# Editing a minibinder against an Acinetobacter CinA family protein

The target is a CinA family protein from Acinetobacter, and the sequence used here may be just one domain of it.

Target sequence: MLQQCCQLLEDRLLKVAFIESASSGYLTSQFSIHKNSGADILLGGLVSYDPSIKISVLKVDPKLIETYTAESPQVTEEMCRLGQTLFQQADIVVSCTGLLKPGGSETTEKPVGTFFYSIYYKNNFYNFRRVLRGPAFL

The binder is a minibinder of 89 residues, starting from: DFLASPLYAIIAADNTAEQAADIYSFFRREAAALDPELADNITTEIRPLGGGVYRFTIYDDGVPVMVTRLKSEAEARELRRLLAERRRQ

Folding the sequences together gives this model.
């Protein structure tokens, strides 16, 4: 599927940018190694690992993080919205946060392995919540 | 995998209702691959927010796994039609 997705991006001349947190640039890397031609589908990205980077670079309102935690659908969507203003040349922006290790904001409702991502395309957001059961990205 | 499939669905289709329906079908197929009965845990909700805007939510066993917005009654109506078709698949 990844190869098919990258080929469609290339065929349609679409560029993607990634705003990553716990995934630490992994998503950006996976898309960079699947480029098939001189057409560049990857615009770039930002690894916003520490919460301070979300505030200082992306300009996420600290109150949003205080209200929902850094690993939440609300913060993830806002990172995507702000990422679109940061990477204005991107047709698609993907943001993600997640709880890959214990000792964070995990709860019964948000266990370790919970991952949030948001996809922005053509003035709409698609917000996802998944629980990963395999090895963490680390 | 979990990002590439929904991203492909979003960029392949020409309109929001078809994109949302394709994402719904993805979650059903993913659940069914584990156990055919688990496809029935994938449910949906289209809730009016006012001003012709609707929230579409996909649930897996009552837990939201995807949320997006529909920007017209026409999109909401078309999505309801598509979901009924995809559910009978």

The site on the target spans helices and strands. Its helical residues Cys5, Leu8, Leu9, Leu27 and Phe31 join strand residues Ile92, Val94, Tyr117, Ile119 and Tyr121 in a largely nonpolar surface, which receives the binder's first helix. Next to this runs the target strand from Asn124 to Val131, met by the binder's second helix and third strand.

All structures and binding effects here are model predictions, so experiments could show something different. Each step edits the incumbent, meaning the best design so far, and is compared with it.

## Phe2→Trp + Pro6→Ala + Thr16→Leu + Val67→Gln

Does Phe2→Trp + Pro6→Ala + Thr16→Leu + Val67→Gln compromise recognition of the target? No, predicted recognition is about the same, and the starting design remains the incumbent.

In the binder's opening loop, Trp2 trades target Phe115 and Phe137 for Phe128 and Arg130, and loses a backbone hydrogen bond to target Tyr117. In the first helix, Ala6 keeps target Phe128 but gives up Tyr117. Leu16, in the second helix, rests against target Asn124 and Tyr126, which threonine only grazed, while Gln67 preserves the strand pairing with target Asn127. Gains and losses may cancel.

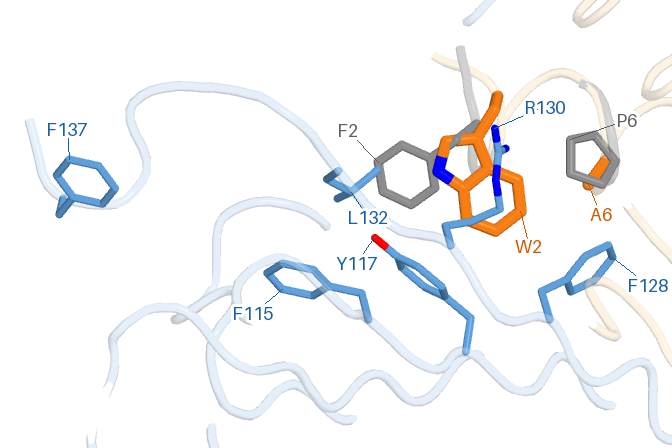
Phe2→Trp and Pro6→Ala near target Tyr117, Phe128 and Arg130, with old side chains in gray, new ones in orange and target residues in blue. The close-ups each come from a single predicted structure, whose polar contacts are dashed; the text counts only contacts that most of the models share.

## Ile11→Pro

What would you expect if Ile11→Pro were applied to the binder? Expect much weaker binding, most likely, so the edit is dropped.

Ile11, in the binder's first helix, nestles among target Leu8, Leu9, Leu14 and Tyr121, and its backbone hydrogen-bonds to target Arg12. With proline, no reliable bound arrangement emerges. Proline lacks a backbone NH and tends to distort helices, so it probably upsets the local shape while also removing a well-fitted nonpolar side chain.

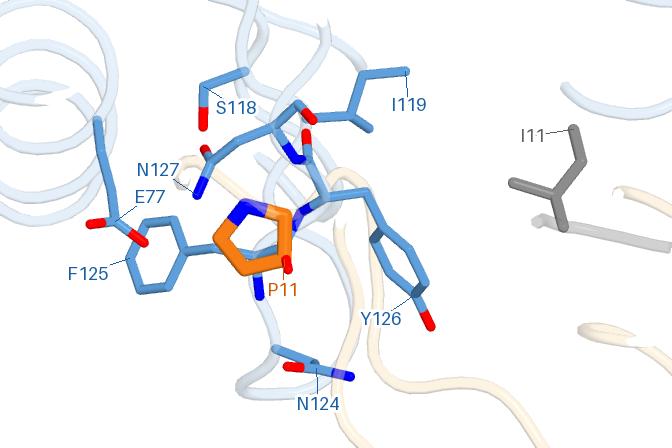
Ile11→Pro, with the variant laid onto the earlier design's pose, and target residues including Ile119, Phe125 and Tyr126.

## Ala12→Ile

Is Ala12→Ile a gain-of-affinity substitution? No, predicted affinity is essentially unchanged, and alanine stays.

Ala12, also in the binder's first helix, offers only a backbone hydrogen bond to target Arg12. Isoleucine replaces that with side-chain contact to target Leu8, apparently an even exchange.

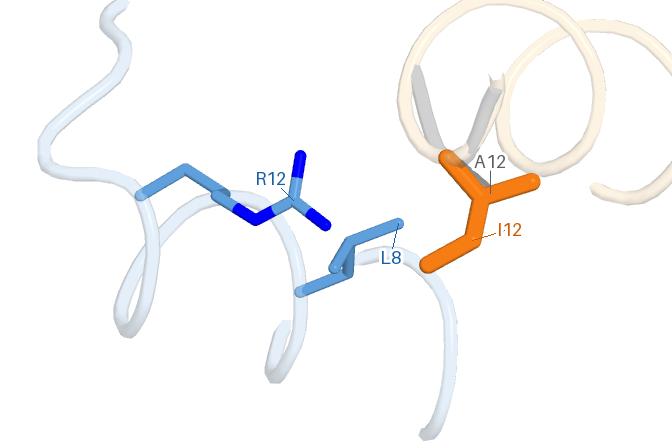
Ala12→Ile beside target Leu8 and Arg12.

## Lys71→Ala

Is the Lys71→Ala variant predicted to strengthen or weaken binding? Neither; predicted binding stays about the same, and the incumbent stands.

Lys71, in the loop after the binder's third strand, hydrogen-bonds to the backbone of target Asn123. Alanine makes no lasting contact. A bond from a flexible side chain at the rim competes with water, which may be why it is worth little.

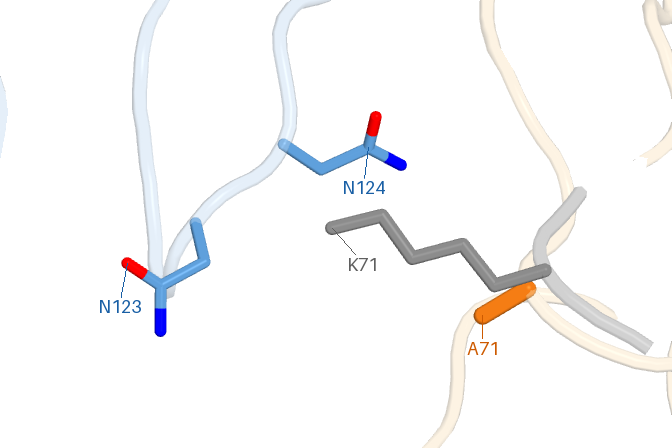
Lys71→Ala near target Asn123 and Asn124.

## Asp1→Glu + Phe2→Leu + Leu7→Tyr + Glu30→Arg

After Asp1→Glu + Phe2→Leu + Leu7→Tyr + Glu30→Arg, does the binder attach better than before? No, it is predicted to attach far less well, and the set is discarded.

In the incumbent, Asp1 brushes target Met1, Phe2 lies against the target's aromatic Phe115, Tyr117 and Phe137, and Glu30 forms a salt bridge with target Arg130. The binder's Leu7 reaches from the first helix into a pocket lined by target Cys5, Phe31, Ile92 and Ile119. The variant has no dependable pose. Tyrosine's ring and hydroxyl could suit that pocket poorly, but this step cannot single out a cause.

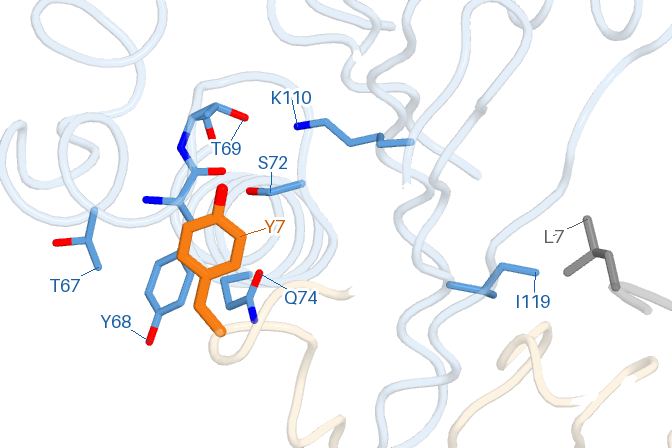
Leu7→Tyr, with the variant laid onto the earlier design's pose, and target residues including Tyr68, Gln74 and Ile119.

## Gln19→Leu

Does Gln19→Leu compromise recognition? No, modelled recognition is largely unaffected, and glutamine is retained.

Gln19, in the binder's second helix, hydrogen-bonds to target Tyr126. Leucine leans on that residue instead, while binder Ile23 loses touch with it. Having both a hydroxyl and a ring, the tyrosine seems to accept either kind of partner.

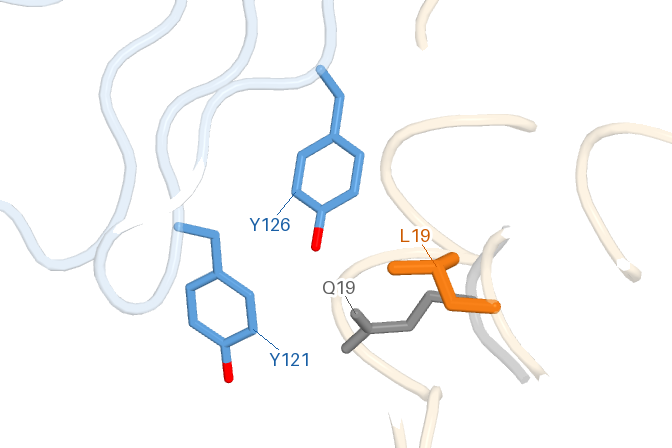
Gln19→Leu beside target Tyr121 and Tyr126.

## Val65→Gln

What would you expect from Val65→Gln? Expect roughly unchanged binding, so the incumbent holds.

Position 65 in the binder's third strand pairs with target Arg129, backbone to backbone. Glutamine keeps that hydrogen bond, which needs no particular side chain so long as the strand holds its shape.

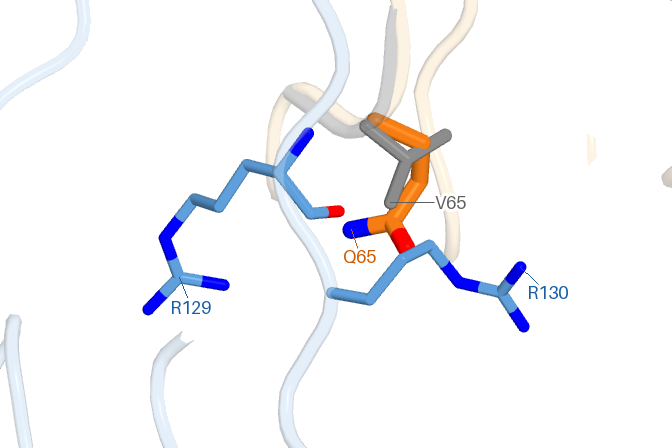
Val65→Gln next to target Arg129 and Arg130.

## Glu30→Arg

Is Glu30→Arg alone a gain-of-affinity substitution? No, computed affinity hardly moves, and glutamate stays.

The salt bridge from the binder's second helix to target Arg130 gives way to neighboring positive charges. Arg130 also parts from binder Phe27 and meets binder Phe2. These long side chains can probably adjust to avoid each other. The charge reversal therefore does not, by itself, explain the large loss in the earlier combination.

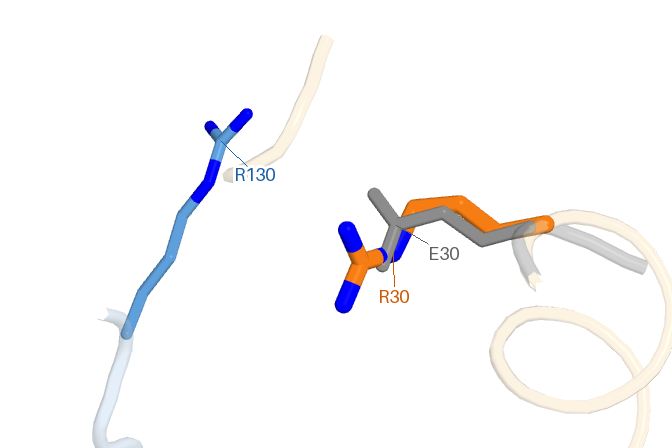
Glu30→Arg close to target Arg130.

## Phe2→Leu + Leu3→Tyr + Phe27→Gln + Glu30→Asp

Is Phe2→Leu + Leu3→Tyr + Phe27→Gln + Glu30→Asp predicted to strengthen or weaken binding? It is predicted to weaken it greatly, and none of the edits is kept.

No convincing complex is found. In the incumbent, Leu3 of the first helix fits among target Leu27, Phe31, Val94, Tyr117 and Ile119, and Phe27 of the second covers target Phe128 and Arg130. Tyrosine may crowd the first spot, and glutamine takes an aromatic face from the second. The binder also loses its ring at position 2 and shortens its acid at 30, so blame cannot be assigned.

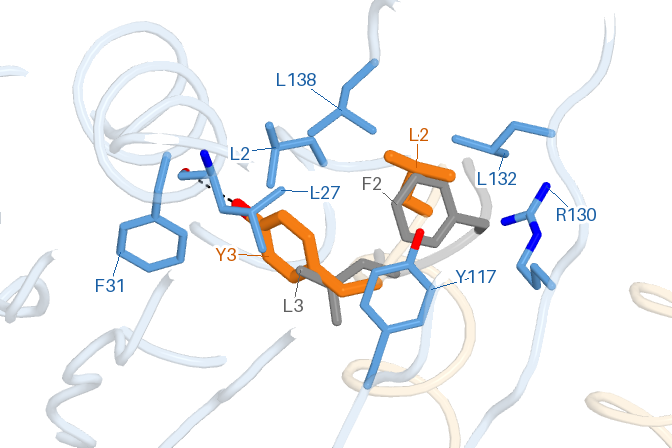
Leu3→Tyr and Phe2→Leu with target Leu27, Phe31, Tyr117 and Arg130.

## Leu7→Phe + Ile10→Trp + Ala12→Trp + Phe27→Glu

Does the binder attach better after Leu7→Phe + Ile10→Trp + Ala12→Trp + Phe27→Glu? No, it is predicted to attach far less well, leaving the incumbent in place.

The variant finds no trustworthy pose. Large rings arrive along the binder's first helix, including in the Leu7 pocket and where Ile10 lies against target Ile119, Tyr121 and Tyr126. Meanwhile an acid replaces the binder's ring beside target Phe128. Overcrowding is plausible, though no edit is isolated.

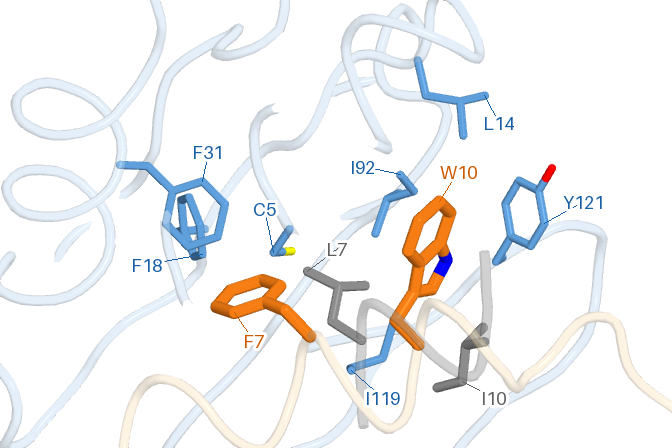
Leu7→Phe and Ile10→Trp with target Phe31, Ile92, Ile119 and Tyr121.

## Leu7→Tyr + Ile10→Val + Ile11→Met + Val67→Ile

Does Leu7→Tyr + Ile10→Val + Ile11→Met + Val67→Ile compromise recognition? Yes, predicted recognition is severely compromised, and the set is rejected.

Binder Tyr7 touches target Cys5 and Leu8 but misses Phe31, Ile92 and Ile119. Val10 moves toward target Leu8, Arg12 and Leu14, which Ile11 used to contact, and Met11 has no steady partner. Ile67 still pairs with target Asn127. The pattern suggests that the first helix has slipped from its seat while the strand holds.

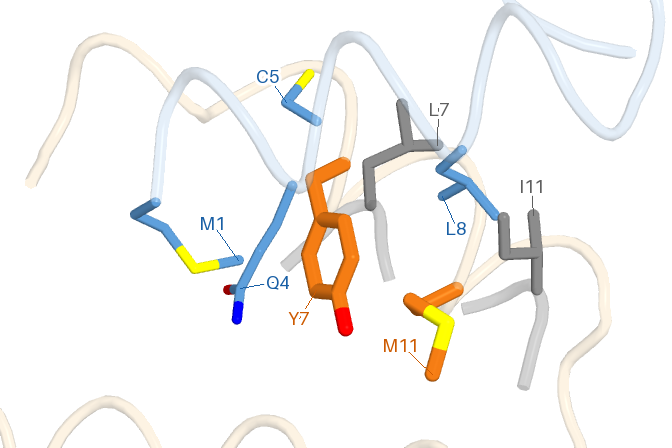
Ile11→Met and Leu7→Tyr, with the old binder laid onto the new pose, near target Gln4, Cys5 and Leu8.

## Ala12→Asn

What would you expect if Ala12→Asn were applied? Expect binding much as before, and so no change of incumbent.

Like isoleucine, asparagine touches target Leu8 and gives up the backbone bond to target Arg12. Since polar and nonpolar replacements fare alike, binder position 12 probably sits at a forgiving edge.

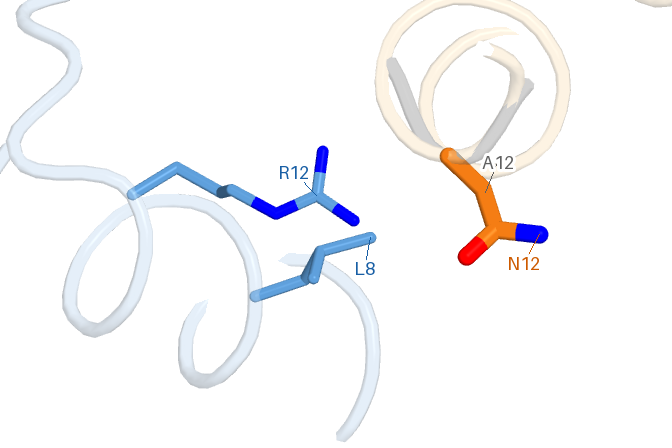
Ala12→Asn beside target Leu8 and Arg12.

## Asp1→Ser

Is Asp1→Ser a gain-of-affinity substitution? Yes, predicted affinity improves, and this variant becomes the incumbent.

The binder's Asp1 only skims target Met1, and serine makes no steady contact at all. Next door, binder Phe2 exchanges target Phe115 for Leu132. Removing a negative charge may help the opening loop settle, but the contacts do not clearly explain the gain.

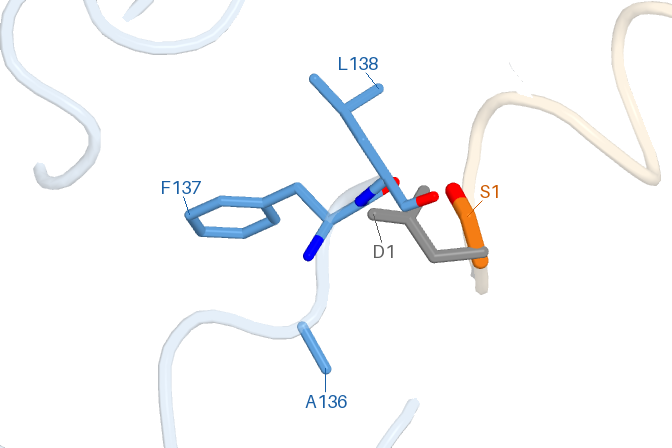
Asp1→Ser near target Ala136, Phe137 and Leu138.

## Phe2→Ile

Is Phe2→Ile predicted to strengthen or weaken binding? Neither; the prediction is about level with the Ser1 incumbent, which keeps its phenylalanine.

Isoleucine preserves the backbone hydrogen bond to target Tyr117 and the packing against target Tyr117, Arg130, Leu132 and Phe137. A ring appears unnecessary at binder position 2, where another nonpolar side chain can cover the same patch.

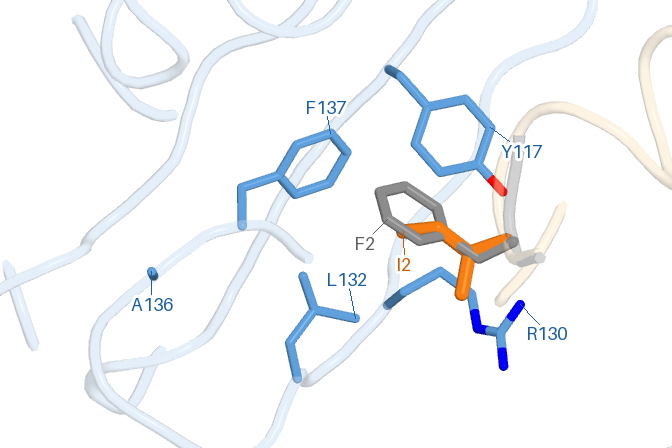
Phe2→Ile with target Tyr117, Arg130, Leu132 and Phe137.

## Leu3→Glu

Does the binder attach better after Leu3→Glu? No, it is predicted to attach about as before, and leucine stays.

Glutamate abandons the nonpolar hollow around target Leu27, Phe31 and Val94, and merely grazes target Met1. Binder Phe2 loses target Leu132 and Phe137, while binder Ala12 gains a backbone bond to target Arg12. The contacts do not explain why so much lost packing costs so little.

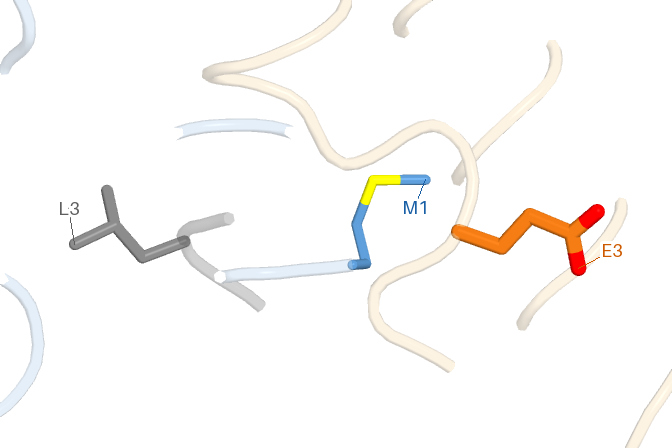
Leu3→Glu, with the old binder laid onto the new pose, near target Met1.

## Ile23→Val

Does Ile23→Val compromise recognition? No, computed recognition is about the same, and the edit is not carried forward.

The shorter side chain in the binder's second helix keeps target Phe128 but no longer reaches target Tyr126. Binder Ile10 picks up Phe128 as well, which may compensate.

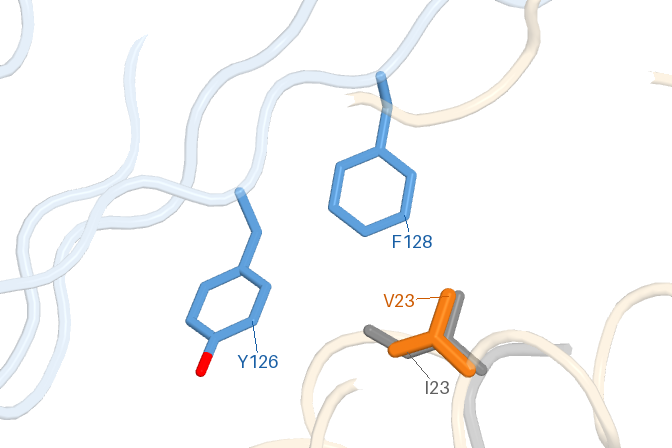
Ile23→Val beside target Tyr126 and Phe128.

## Leu3→Gly

What would you expect from Leu3→Gly? Expect roughly unchanged binding, with the incumbent retained.

Glycine leaves binder position 3 without a steady contact, and binder Leu7 loses target Ile92. Together with the glutamate result, this suggests that Leu3 is dispensable despite its snug fit. Whether a larger residue fits remains open, since tyrosine appears there only alongside other edits.

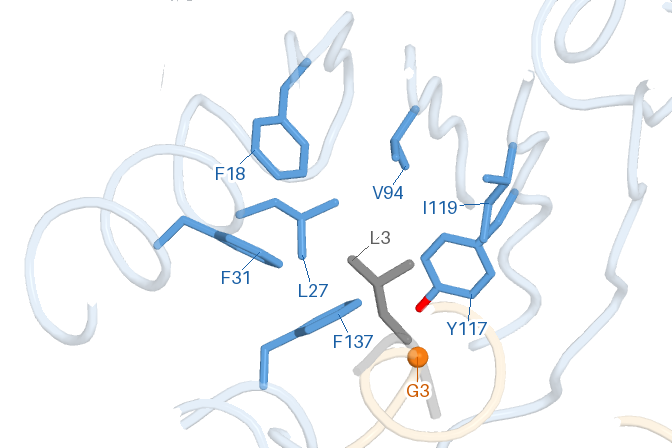
Leu3→Gly with target Leu27, Phe31, Val94, Tyr117 and Ile119.

## Tyr8→Arg + Thr16→Val + Gln19→Arg + Thr68→Val

Is Tyr8→Arg + Thr16→Val + Gln19→Arg + Thr68→Val a gain-of-affinity combination? Yes, predicted affinity improves, and all four edits join Ser1 in the new incumbent.

In the first helix, Arg8 keeps target Gln4 and Cys5 but releases Leu8. In the second, Val16 settles against target Asn124 and Tyr126, and Arg19 swaps a hydrogen bond for packing on target Tyr121 and Tyr126. In the third strand, Val68 stays on target Tyr126 but forfeits threonine's hydrogen bonds to target Asn124 and the Phe125 backbone.

More nonpolar cover around the target's Tyr126, including arginine's hydrocarbon stem, may outweigh the lost bonds. No single edit can be credited, and leucine at binder position 16 made similar contacts in an earlier set that brought no gain.

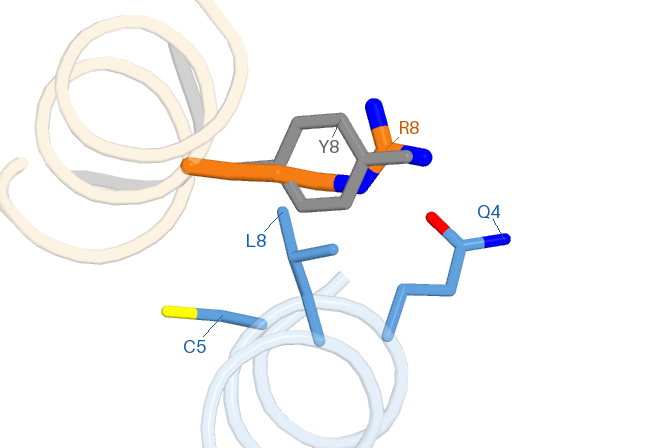
Tyr8→Arg near target Gln4, Cys5 and Leu8.

## Leu7→Tyr + Val16→Met + Ile23→Tyr + Phe27→Asp

Is Leu7→Tyr + Val16→Met + Ile23→Tyr + Phe27→Asp predicted to strengthen or weaken binding? It is predicted to weaken it sharply, so the incumbent stands.

The binder shifts on the target. Its Tyr7, Met16 and Tyr23 make no lasting contacts, and its Leu3 leaves target Val94, Tyr117 and Ile119. Asp27 forms a salt bridge with target Arg130, but this apparently cannot make up for the lost nonpolar packing. Again, the edits cannot be separated.

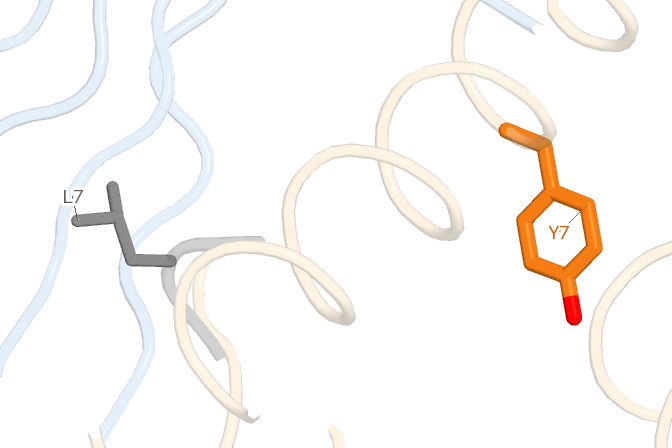
Leu7→Tyr, with the old binder laid onto the new pose and no target residue close enough to be drawn.

## What this target wants from a binder

The best design carries Asp1→Ser + Tyr8→Arg + Thr16→Val + Gln19→Arg + Thr68→Val. It is predicted to bind better than the starting design, with a confidently modelled interface.

Its sequence: SFLASPLRAIIAADNVAERAADIYSFFRREAAALDPELADNITTEIRPLGGGVYRFTIYDDGVPVMVVRLKSEAEARELRRLLAERRRQ

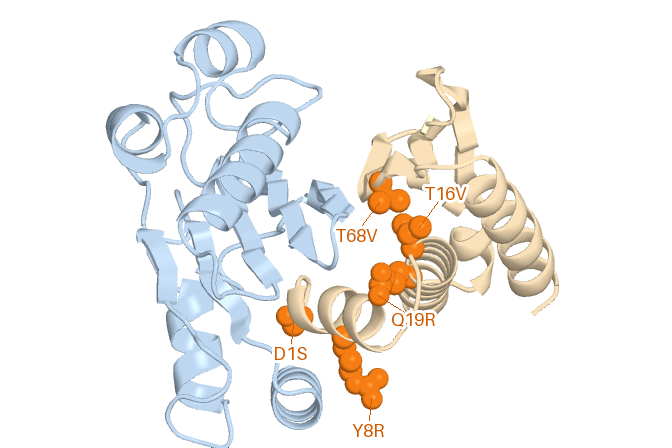
The final complex, with the target in pale blue, the binder in pale orange and side chains that differ from the start as orange spheres.

The predictions favor a first helix with medium-sized aliphatic side chains at binder positions 7, 10 and 11. Leu7 fills the pocket by target Phe31, Ile92 and Ile119, while Ile10 and Ile11 flank target Tyr121. Proline at 11 is the clearest thing to avoid. Every variant with a ring at binder position 7, or a polar replacement for Phe27, also fares far worse, though always with other edits present.

They also favor covering target Tyr126 and Phe128 with hydrocarbon, supplied here by binder Val16, Arg19, Ile23, Phe27, Met66 and Val68. Binder positions 65 and 67 pair with the target strand through their backbones, so they seem to need strand geometry more than a specific side chain.

At the binder's start, serine is preferred to aspartate, and either phenylalanine or isoleucine serves at position 2. Binder positions 3, 12, 30 and 71 tolerate the single edits tried, so neither the Leu3 packing nor the salt bridge to target Arg130 appears essential to predicted binding.